Designing a minibinder for endoribonuclease YbeY from Chloroflexota

Target sequence: MLRATRLAEVWSRELAEFSIGINITPPFGRRVRKAWICGIVDGVLAAEGIDYPAEVSVLITDDETVRELNRAYRKIDSTTDVLAFAFQEEAEGSVFPTGAERVTHLGEVIVSLPQAERQAGELGHSLKRELAALVVHGVLHLLGYDHEKPEDKGRMAAREAEISARLG

Starting binder sequence: MMNLEELRALLRYIAKNWRKNLPYAIRETKRVIRESKEGMAQTSNPAFKFLYTFLIHYAEDHLEFLRERQ

This is the structural model for those sequences.
Amino acid sequence: MLRATRLAEVWSRELAEFSIGINITPPFGRRVRKAWICGIVDGVLAAEGIDYPAEVSVLITDDETVRELNRAYRKIDSTTDVLAFAFQEEAEGSVFPTGAERVTHLGEVIVSLPQAERQAGELGHSLKRELAALVVHGVLHLLGYDHEKPEDKGRMAAREAEISARLG
Amino acid sequence: MMNLEELRALLRYIAKNWRKNLPYAIRETKRVIRESKEGMAQTSNPAFKFLYTFLIHYAEDHLEFLRERQ
């Protein structure tokens, strides 16, 4: 497992350390950097007030891998460009067993880079802006947000805007 | 042999229900680890290898937790 990144700057919280594993399917690594993705995930977890050690996995991959995951294994919003496989279901209050020294495994976010690129083109956005939005969206789903609920929709949009402004 | 999603589902079930039958929870967590390693060895897709690696890490962590309760 990759503990790729700490926060880019010292922040005043309890110094909770997030473990963020990132895999970028070749050749996409020349188009997006792991450190940048890590910064996005760190930003979301911090903005959501996560003050315990947490783990998130992010996979930036191709259309075929996302389709295979959708078809064969599990689907979360099958028409979307991002999959989120939560180990923690906020609505049920279920959490992997944790102690003070243990890390909470939030789950995995999977994004298709080609799909993100097509959507960026359709919306007149840069690829980076679109990719950041998808990663934020996926992480919020791991934390239990449901974009179909009105109260969550506004909060998700606010977090996406906040992170985009920070990474600008 | 279970696929990636079935293994994830089993681990989540164990996490929710381990108190009901701890020996079962330990055995099935070991099974998740074993079959995830087998699945990882059988795929040539690096993305799937990465996902299996993450699942193995989760399951090993959970096994340690369960053994502390044994």

All structures and binding effects described here come from a structure prediction model, not from laboratory experiments.

Design 1. What does p.Pro46Ile, in the binder's third helix, do to the starting sequence, our first reference? Prediction: Binding is improved, and this becomes the reference. Neither side chain keeps a steady hold on the target, so the effect is probably indirect, perhaps through removing proline's backbone constraint. The binder shifts: its Asn45 switches its hydrogen bond from target Thr65 to Glu68, its Ala47 moves from target Leu59 to Leu69, and its Phe50 reaches target Val58.

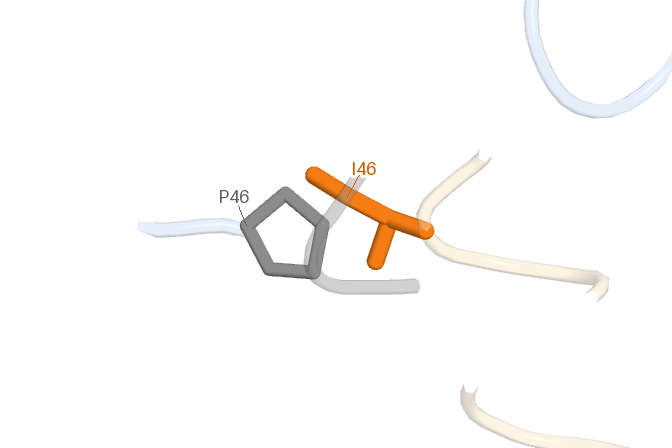
The p.Pro46Ile edit, old side chain in gray and new in orange; target residues, blue in these close-ups, are too distant to appear here. Throughout, dashed lines are the polar contacts of just the one model drawn; a bond that most other predictions lack is treated as absent in the text.

Design 2. How does the binder respond to p.Ala47Tyr, one position along? Prediction: It is far less likely to bind, by the model, and the reference stays. Ala47 rests against Leu69 in a target helix, whereas the tyrosine version cannot be placed reliably. A large ring probably does not fit where a methyl group sat.

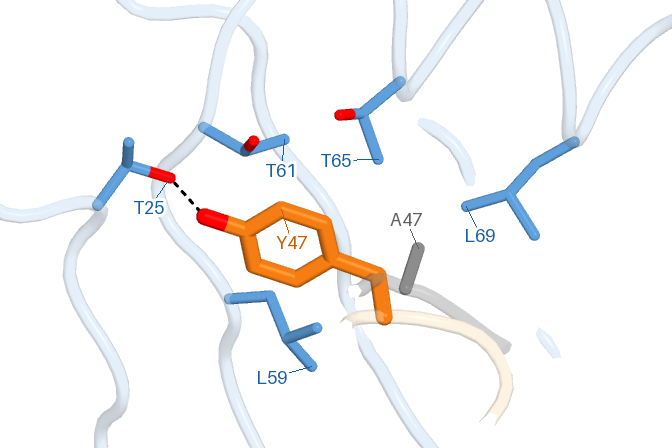
The p.Ala47Tyr edit with target Thr25, Leu59, Thr61, Thr65 and Leu69.

Design 3. What follows from p.Phe48Tyr + p.Tyr58Glu, both in the third helix? Prediction: Binding is reduced, so neither edit is kept. In the reference, binder Phe48 lies against target Leu69, Ala72 and Tyr73, and binder Tyr58 against target Phe87 and His105. The new binding geometry is uncertain. Either a hydroxyl on a largely nonpolar patch or a charge replacing an aromatic ring could be responsible.

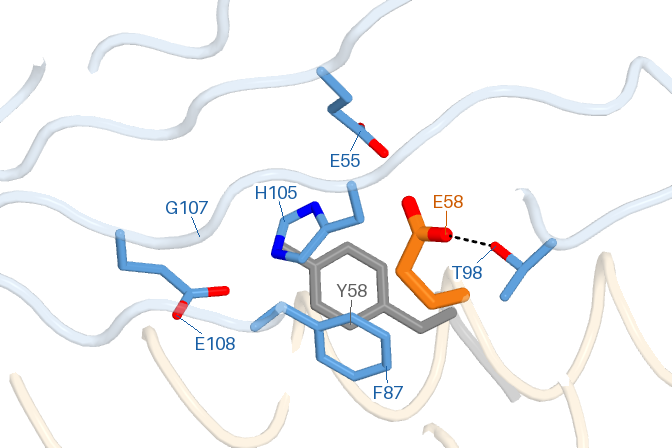
The p.Tyr58Glu edit with target residues including Phe87, His105 and Glu108.

Design 4. What happens with p.Arg8Glu + p.Asp61Glu, in the first and third helices? Prediction: Binding is sharply reduced, and the reference stands. Binder Arg8 hydrogen bonds to the backbone of target Phe85 and Ala86, touches Phe87 and forms a salt bridge with Glu108; binder Asp61 hydrogen bonds to target His105. No dependable complex emerges after editing. Repulsion between the new Glu8 and target Glu108 is plausible, although neither edit is tested alone.

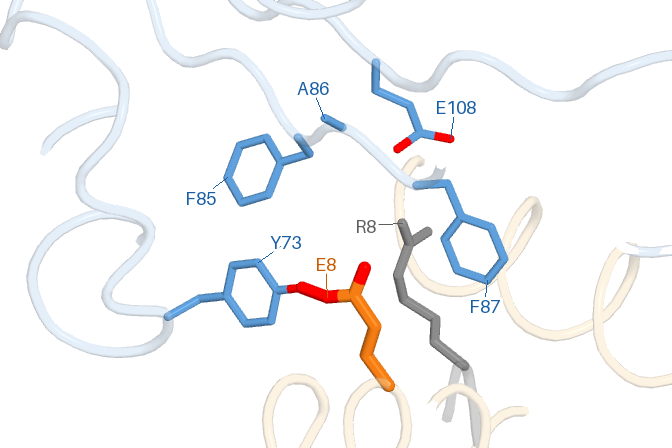
The p.Arg8Glu edit with target Tyr73, Phe85, Ala86, Phe87 and Glu108.

Design 5. What is the effect of p.Phe50Ile, in the third helix? Prediction: The design is less likely to bind, by the model, and is set aside. Binder Phe50 spreads across the target's strands at Asn23, Ser57, Val58, Leu59, Glu108 and Ile110. With isoleucine, the binder's position becomes uncertain. Hydrophobicity alone seems insufficient, since a smaller, branched side chain may not cover the surface as a flat ring does.

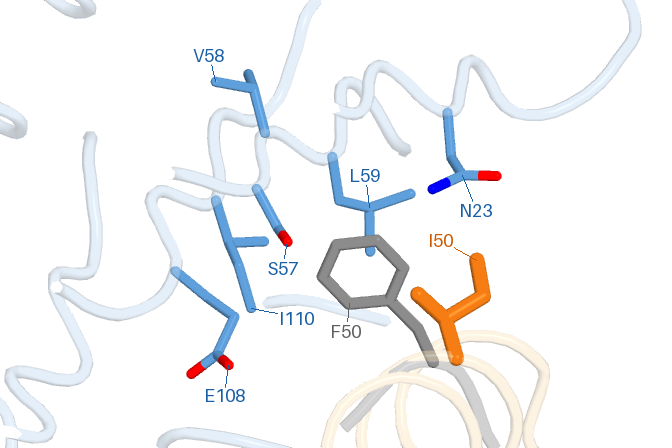
The p.Phe50Ile edit with target Asn23, Ser57, Val58, Leu59, Glu108 and Ile110.

Design 6. How does p.Arg12Val + p.Phe48Ser + p.Phe50Ile compare with the reference? Prediction: Binding is greatly reduced, and all three edits are dropped. Binder Arg12, in the first helix, normally touches target Phe87 and forms a salt bridge with Glu89. Here that charge and both aromatic rings are gone, and the model finds no convincing placement. The decline exceeds that of p.Phe50Ile alone, suggesting that one or both other edits add a cost.

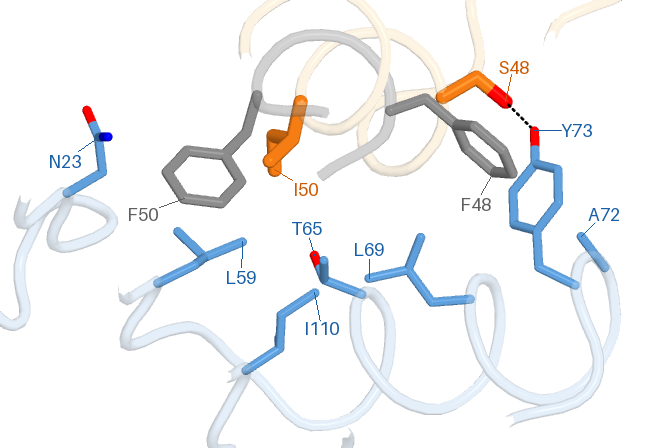
The p.Phe50Ile and p.Phe48Ser edits with target residues including Leu59, Leu69, Tyr73 and Ile110.

Design 7. What comes of p.Asn45Thr + p.His57Asn + p.Tyr58Phe? Prediction: Binding is much less likely, by the model, leaving the reference in place. Binder Asn45, in the loop before the third helix, hydrogen bonds to target Glu68, and binder His57 to target Glu55. Binder Tyr58 meets target Phe87 and His105. The edited complex is too uncertain to interpret. Shorter polar side chains may miss their partners, but the lost tyrosine hydroxyl could also matter.

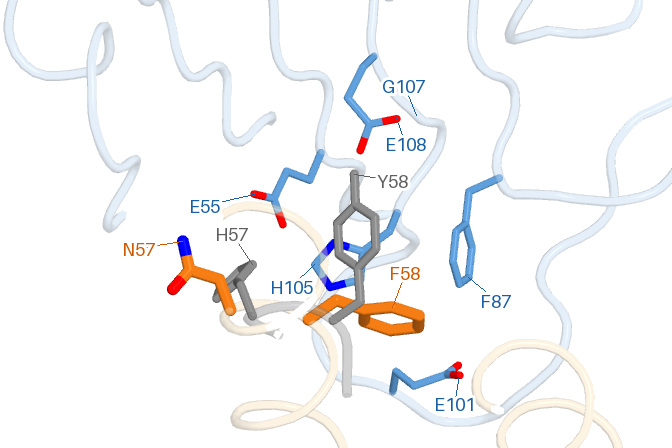
The p.Tyr58Phe and p.His57Asn edits with target residues including Glu55, Phe87, His105 and Glu108.

Design 8. What does the charge reversal p.Asp61Arg do in the third helix? Prediction: Binding is improved, making this the new reference. Binder residue 61 trades its hydrogen bond to target His105 for a salt bridge with Glu55, and binder His62 gains contact with target Glu101. Arginine's reach and positive charge appear to suit this acidic neighborhood in the current pose.

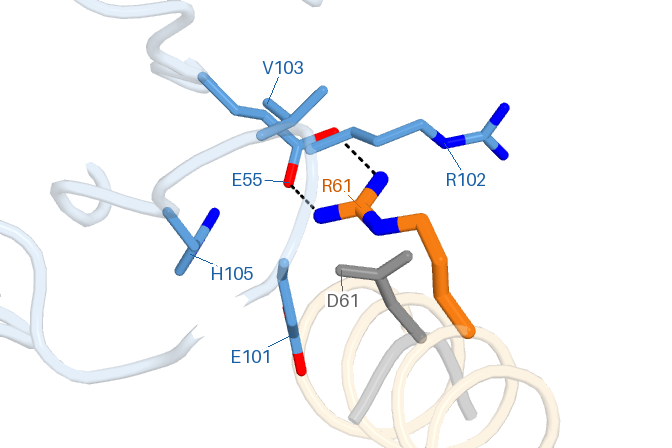
The p.Asp61Arg edit with target Glu55, Glu101, Arg102, Val103 and His105.

Design 9. How does p.Ala15Lys, in the first helix, fare? Prediction: The design is more likely to bind, by the model, and takes over as the reference. Alanine only grazes target Thr98, while lysine lies along target Phe87 and forms a salt bridge with Glu101. Its hydrocarbon stem and charged tip plausibly both help. Binder Tyr58 exchanges contact with target Glu101 for a hydrogen bond to Glu108, while binder Arg12 loses a hydrogen bond to the target's Phe87 backbone.

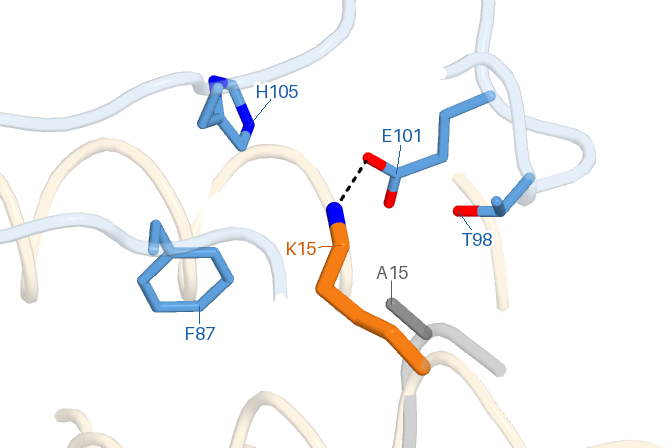
The p.Ala15Lys edit with target Phe87, Thr98, Glu101 and His105.

Design 10. What results from p.Leu4Ile + p.Phe48Tyr + p.Phe50Leu? Prediction: Binding falls steeply, and the reference is retained. Binder Leu4, in the first helix, and Phe48 both touch target Tyr73, while binder Phe50 covers the strands. The edited binder has no trustworthy pose. Losing the ring at 50 is a reasonable suspect given design 5, but the other edits may contribute.

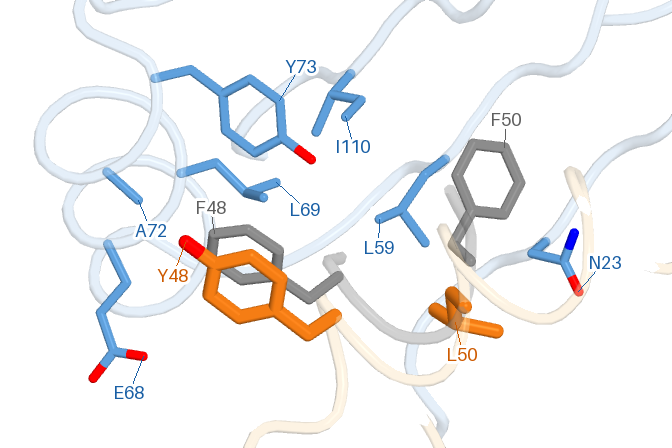
The p.Phe50Leu and p.Phe48Tyr edits with target residues including Leu59, Leu69, Tyr73 and Ile110.

Design 11. Where does p.Leu4Met + p.Phe54Met + p.Phe65Glu lead? Prediction: Binding is improved, and all three edits enter the reference. Binder Met4 still touches target Tyr73. In the third helix, flexible Met54 keeps contact with target Ser57 and adds Glu108. Binder Glu65 hydrogen bonds to the backbone of target Arg102, replacing phenylalanine's contacts with Ala100 and Glu101; a polar group may suit this charged loop. Binder Arg61 loses its salt bridge. No single edit can be credited.

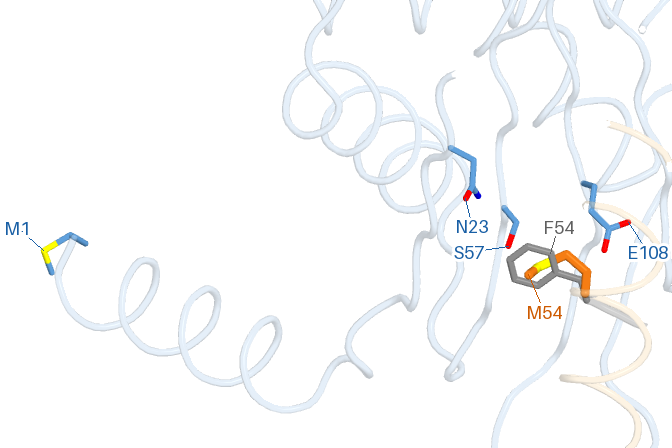
The p.Phe54Met edit with target Met1, Asn23, Ser57 and Glu108.

Design 12. What does p.Glu5Asp change in the first helix? Prediction: Binding is essentially unchanged, so the reference keeps glutamate. Both acidic side chains touch target Tyr73, suggesting that this contact tolerates a slightly shorter residue.

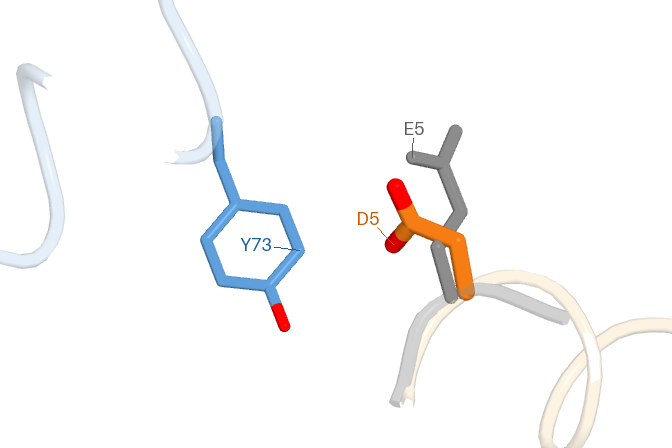
The p.Glu5Asp edit with target Tyr73.

Design 13. What happens to binding with p.Arg61Ser? Prediction: It stays about the same, and the edit is not adopted. Binder Arg61 now only brushes target Val103, and serine makes similarly faint contact with target His105. With the salt bridge already gone, there is apparently little to lose.

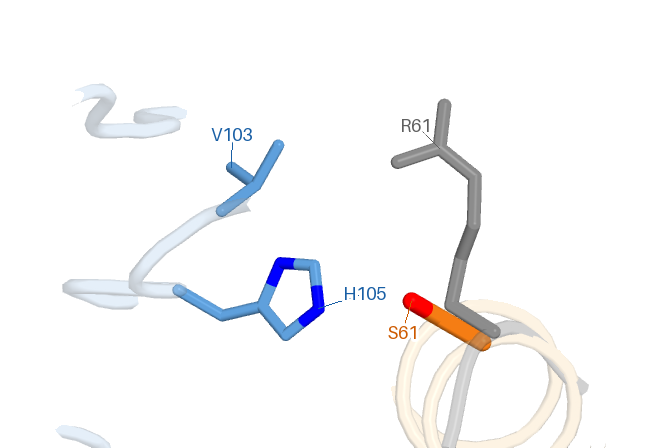
The p.Arg61Ser edit with target Val103 and His105.

Design 14. How does the model judge p.Phe50Ser? Prediction: Binding is strongly reduced, and phenylalanine stays. Its broad contact with the target's strands shrinks to a glancing touch on Ser57, and binder Tyr58 loses its hydrogen bond to target Glu108. Binder Arg8 regains target Phe87 and binder Arg61 regains target Glu55, without compensating. Together with design 5, this points to a need for broad ring coverage.

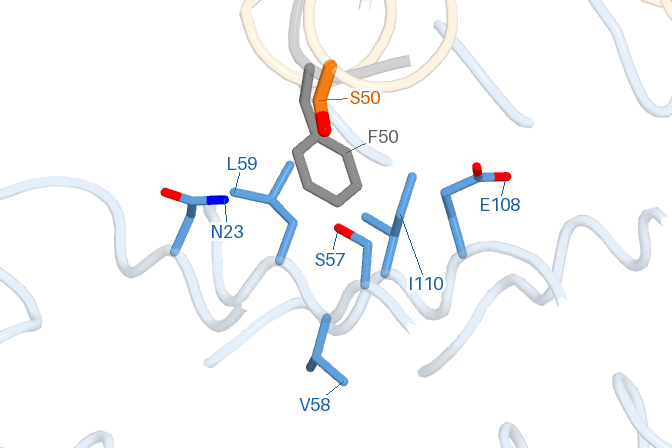
The p.Phe50Ser edit with target Asn23, Ser57, Val58, Leu59, Glu108 and Ile110.

Design 15. What is the outcome of p.Met4Phe + p.Ala47Ser + p.Glu68Leu? Prediction: The design is far less likely to bind, by the model, and is discarded. Binder Phe4 maintains contact with target Tyr73. Binder Ser47 hydrogen bonds to target Thr65 and settles against Leu69, where alanine made only light contact. Binder Leu68, at the end of the third helix, cannot keep glutamate's salt bridge with target Arg102. That loss may matter, but the contacts do not clearly explain so large a decline.

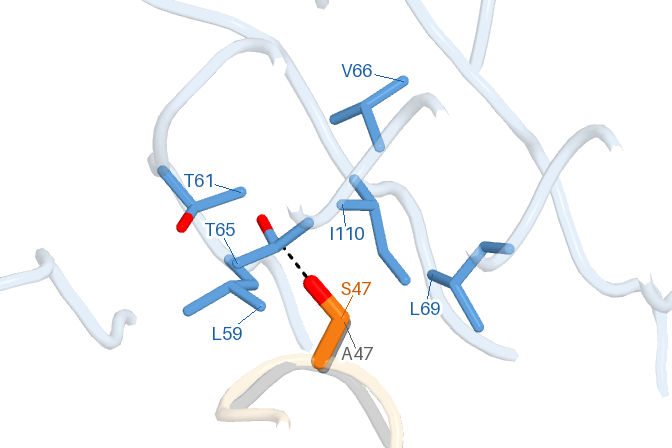
The p.Ala47Ser edit with target residues including Leu59, Thr65, Leu69 and Ile110.

Design 16. What does p.Met4Leu + p.Arg61Asp, restoring two starting residues, do? Prediction: Binding is improved, and this becomes the reference. Binder Leu4 only skims target Tyr73, but Asp61 recovers the hydrogen bond to target His105, and binder Arg8 gains contact with target Phe87. Although the edits are not separated, comparison with design 8 suggests that the preferred residue at 61 depends on which partner is within reach.

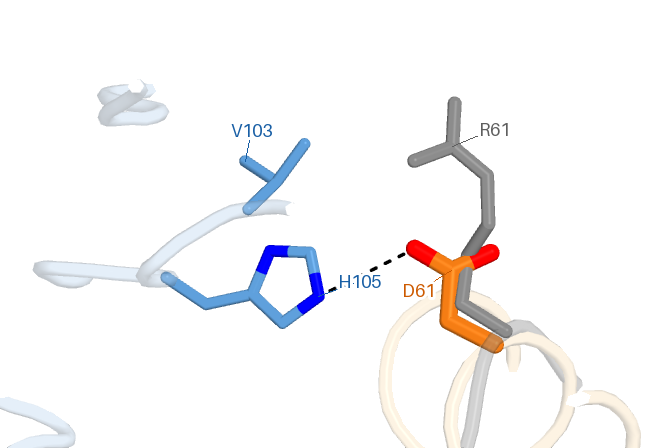
The p.Arg61Asp edit with target Val103 and His105.

Design 17. What effect does p.Lys16Tyr + p.Phe48Met have? Prediction: Binding is roughly unchanged, and the reference holds. In the first helix, binder Tyr16 makes no lasting contact where lysine formed a salt bridge with target Glu89. Binder Met48 keeps target Leu69 but loses Ala72 and Tyr73. These losses leave the even outcome unexplained, though methionine may preserve enough nonpolar contact.

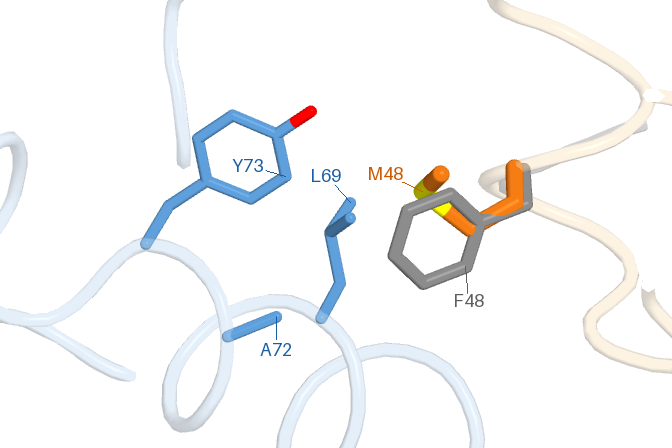
The p.Phe48Met edit with target Leu69, Ala72 and Tyr73.

The best overall is design 16, which carries p.Ala15Lys + p.Pro46Ile + p.Phe54Met + p.Phe65Glu. Its predicted binding is greatly improved over the start, and its interface is modelled with confidence.

Final binder sequence: MMNLEELRALLRYIKKNWRKNLPYAIRETKRVIRESKEGMAQTSNIAFKFLYTMLIHYAEDHLEELRERQ

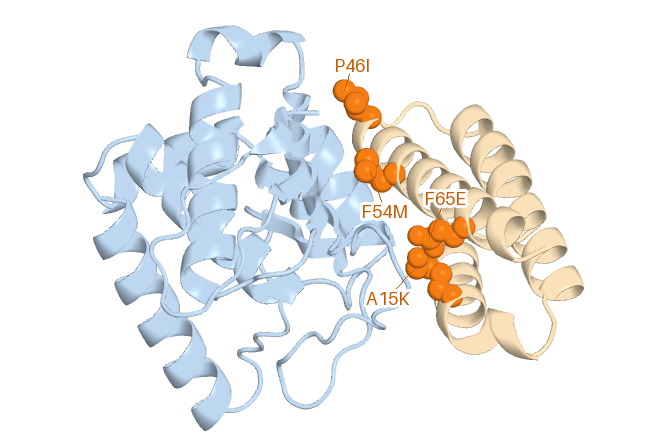
The whole final complex, with the target in pale blue, the binder in pale orange and side chains that differ from the start as orange spheres.

What does YbeY want from a binder? The predictions favor a nonpolar core along the third helix. The clearest preference is phenylalanine at binder position 50, covering the target's strands around Leu59 and Ile110. Beside it, binder Leu51 and a hydrophobic residue at 48 meet target Leu69, binder Met54 meets target Ser57 and Glu108, and binder Tyr58 lies against target Phe87 and His105. Small alanine suits position 47, and isoleucine is favored over proline at 46.

Around this core, the predictions favor matched polar partners. Long, positive side chains at binder positions 8 and 15 touch target Phe87 and pair with Glu108 and Glu101, respectively. Binder Asn45 and His57 hydrogen bond to target Glu68 and Glu55, while binder Glu65 and Glu68 engage target Arg102. Position 61 depends on context, and 5 accepts either acidic residue.

The predictions argue against shrinking Phe50 or putting a bulky ring at 47. On the weaker evidence of combined edits, they also discourage an acidic residue at 8, polar residues at 48, replacing Tyr58 and removing the binder's negative charge at 68.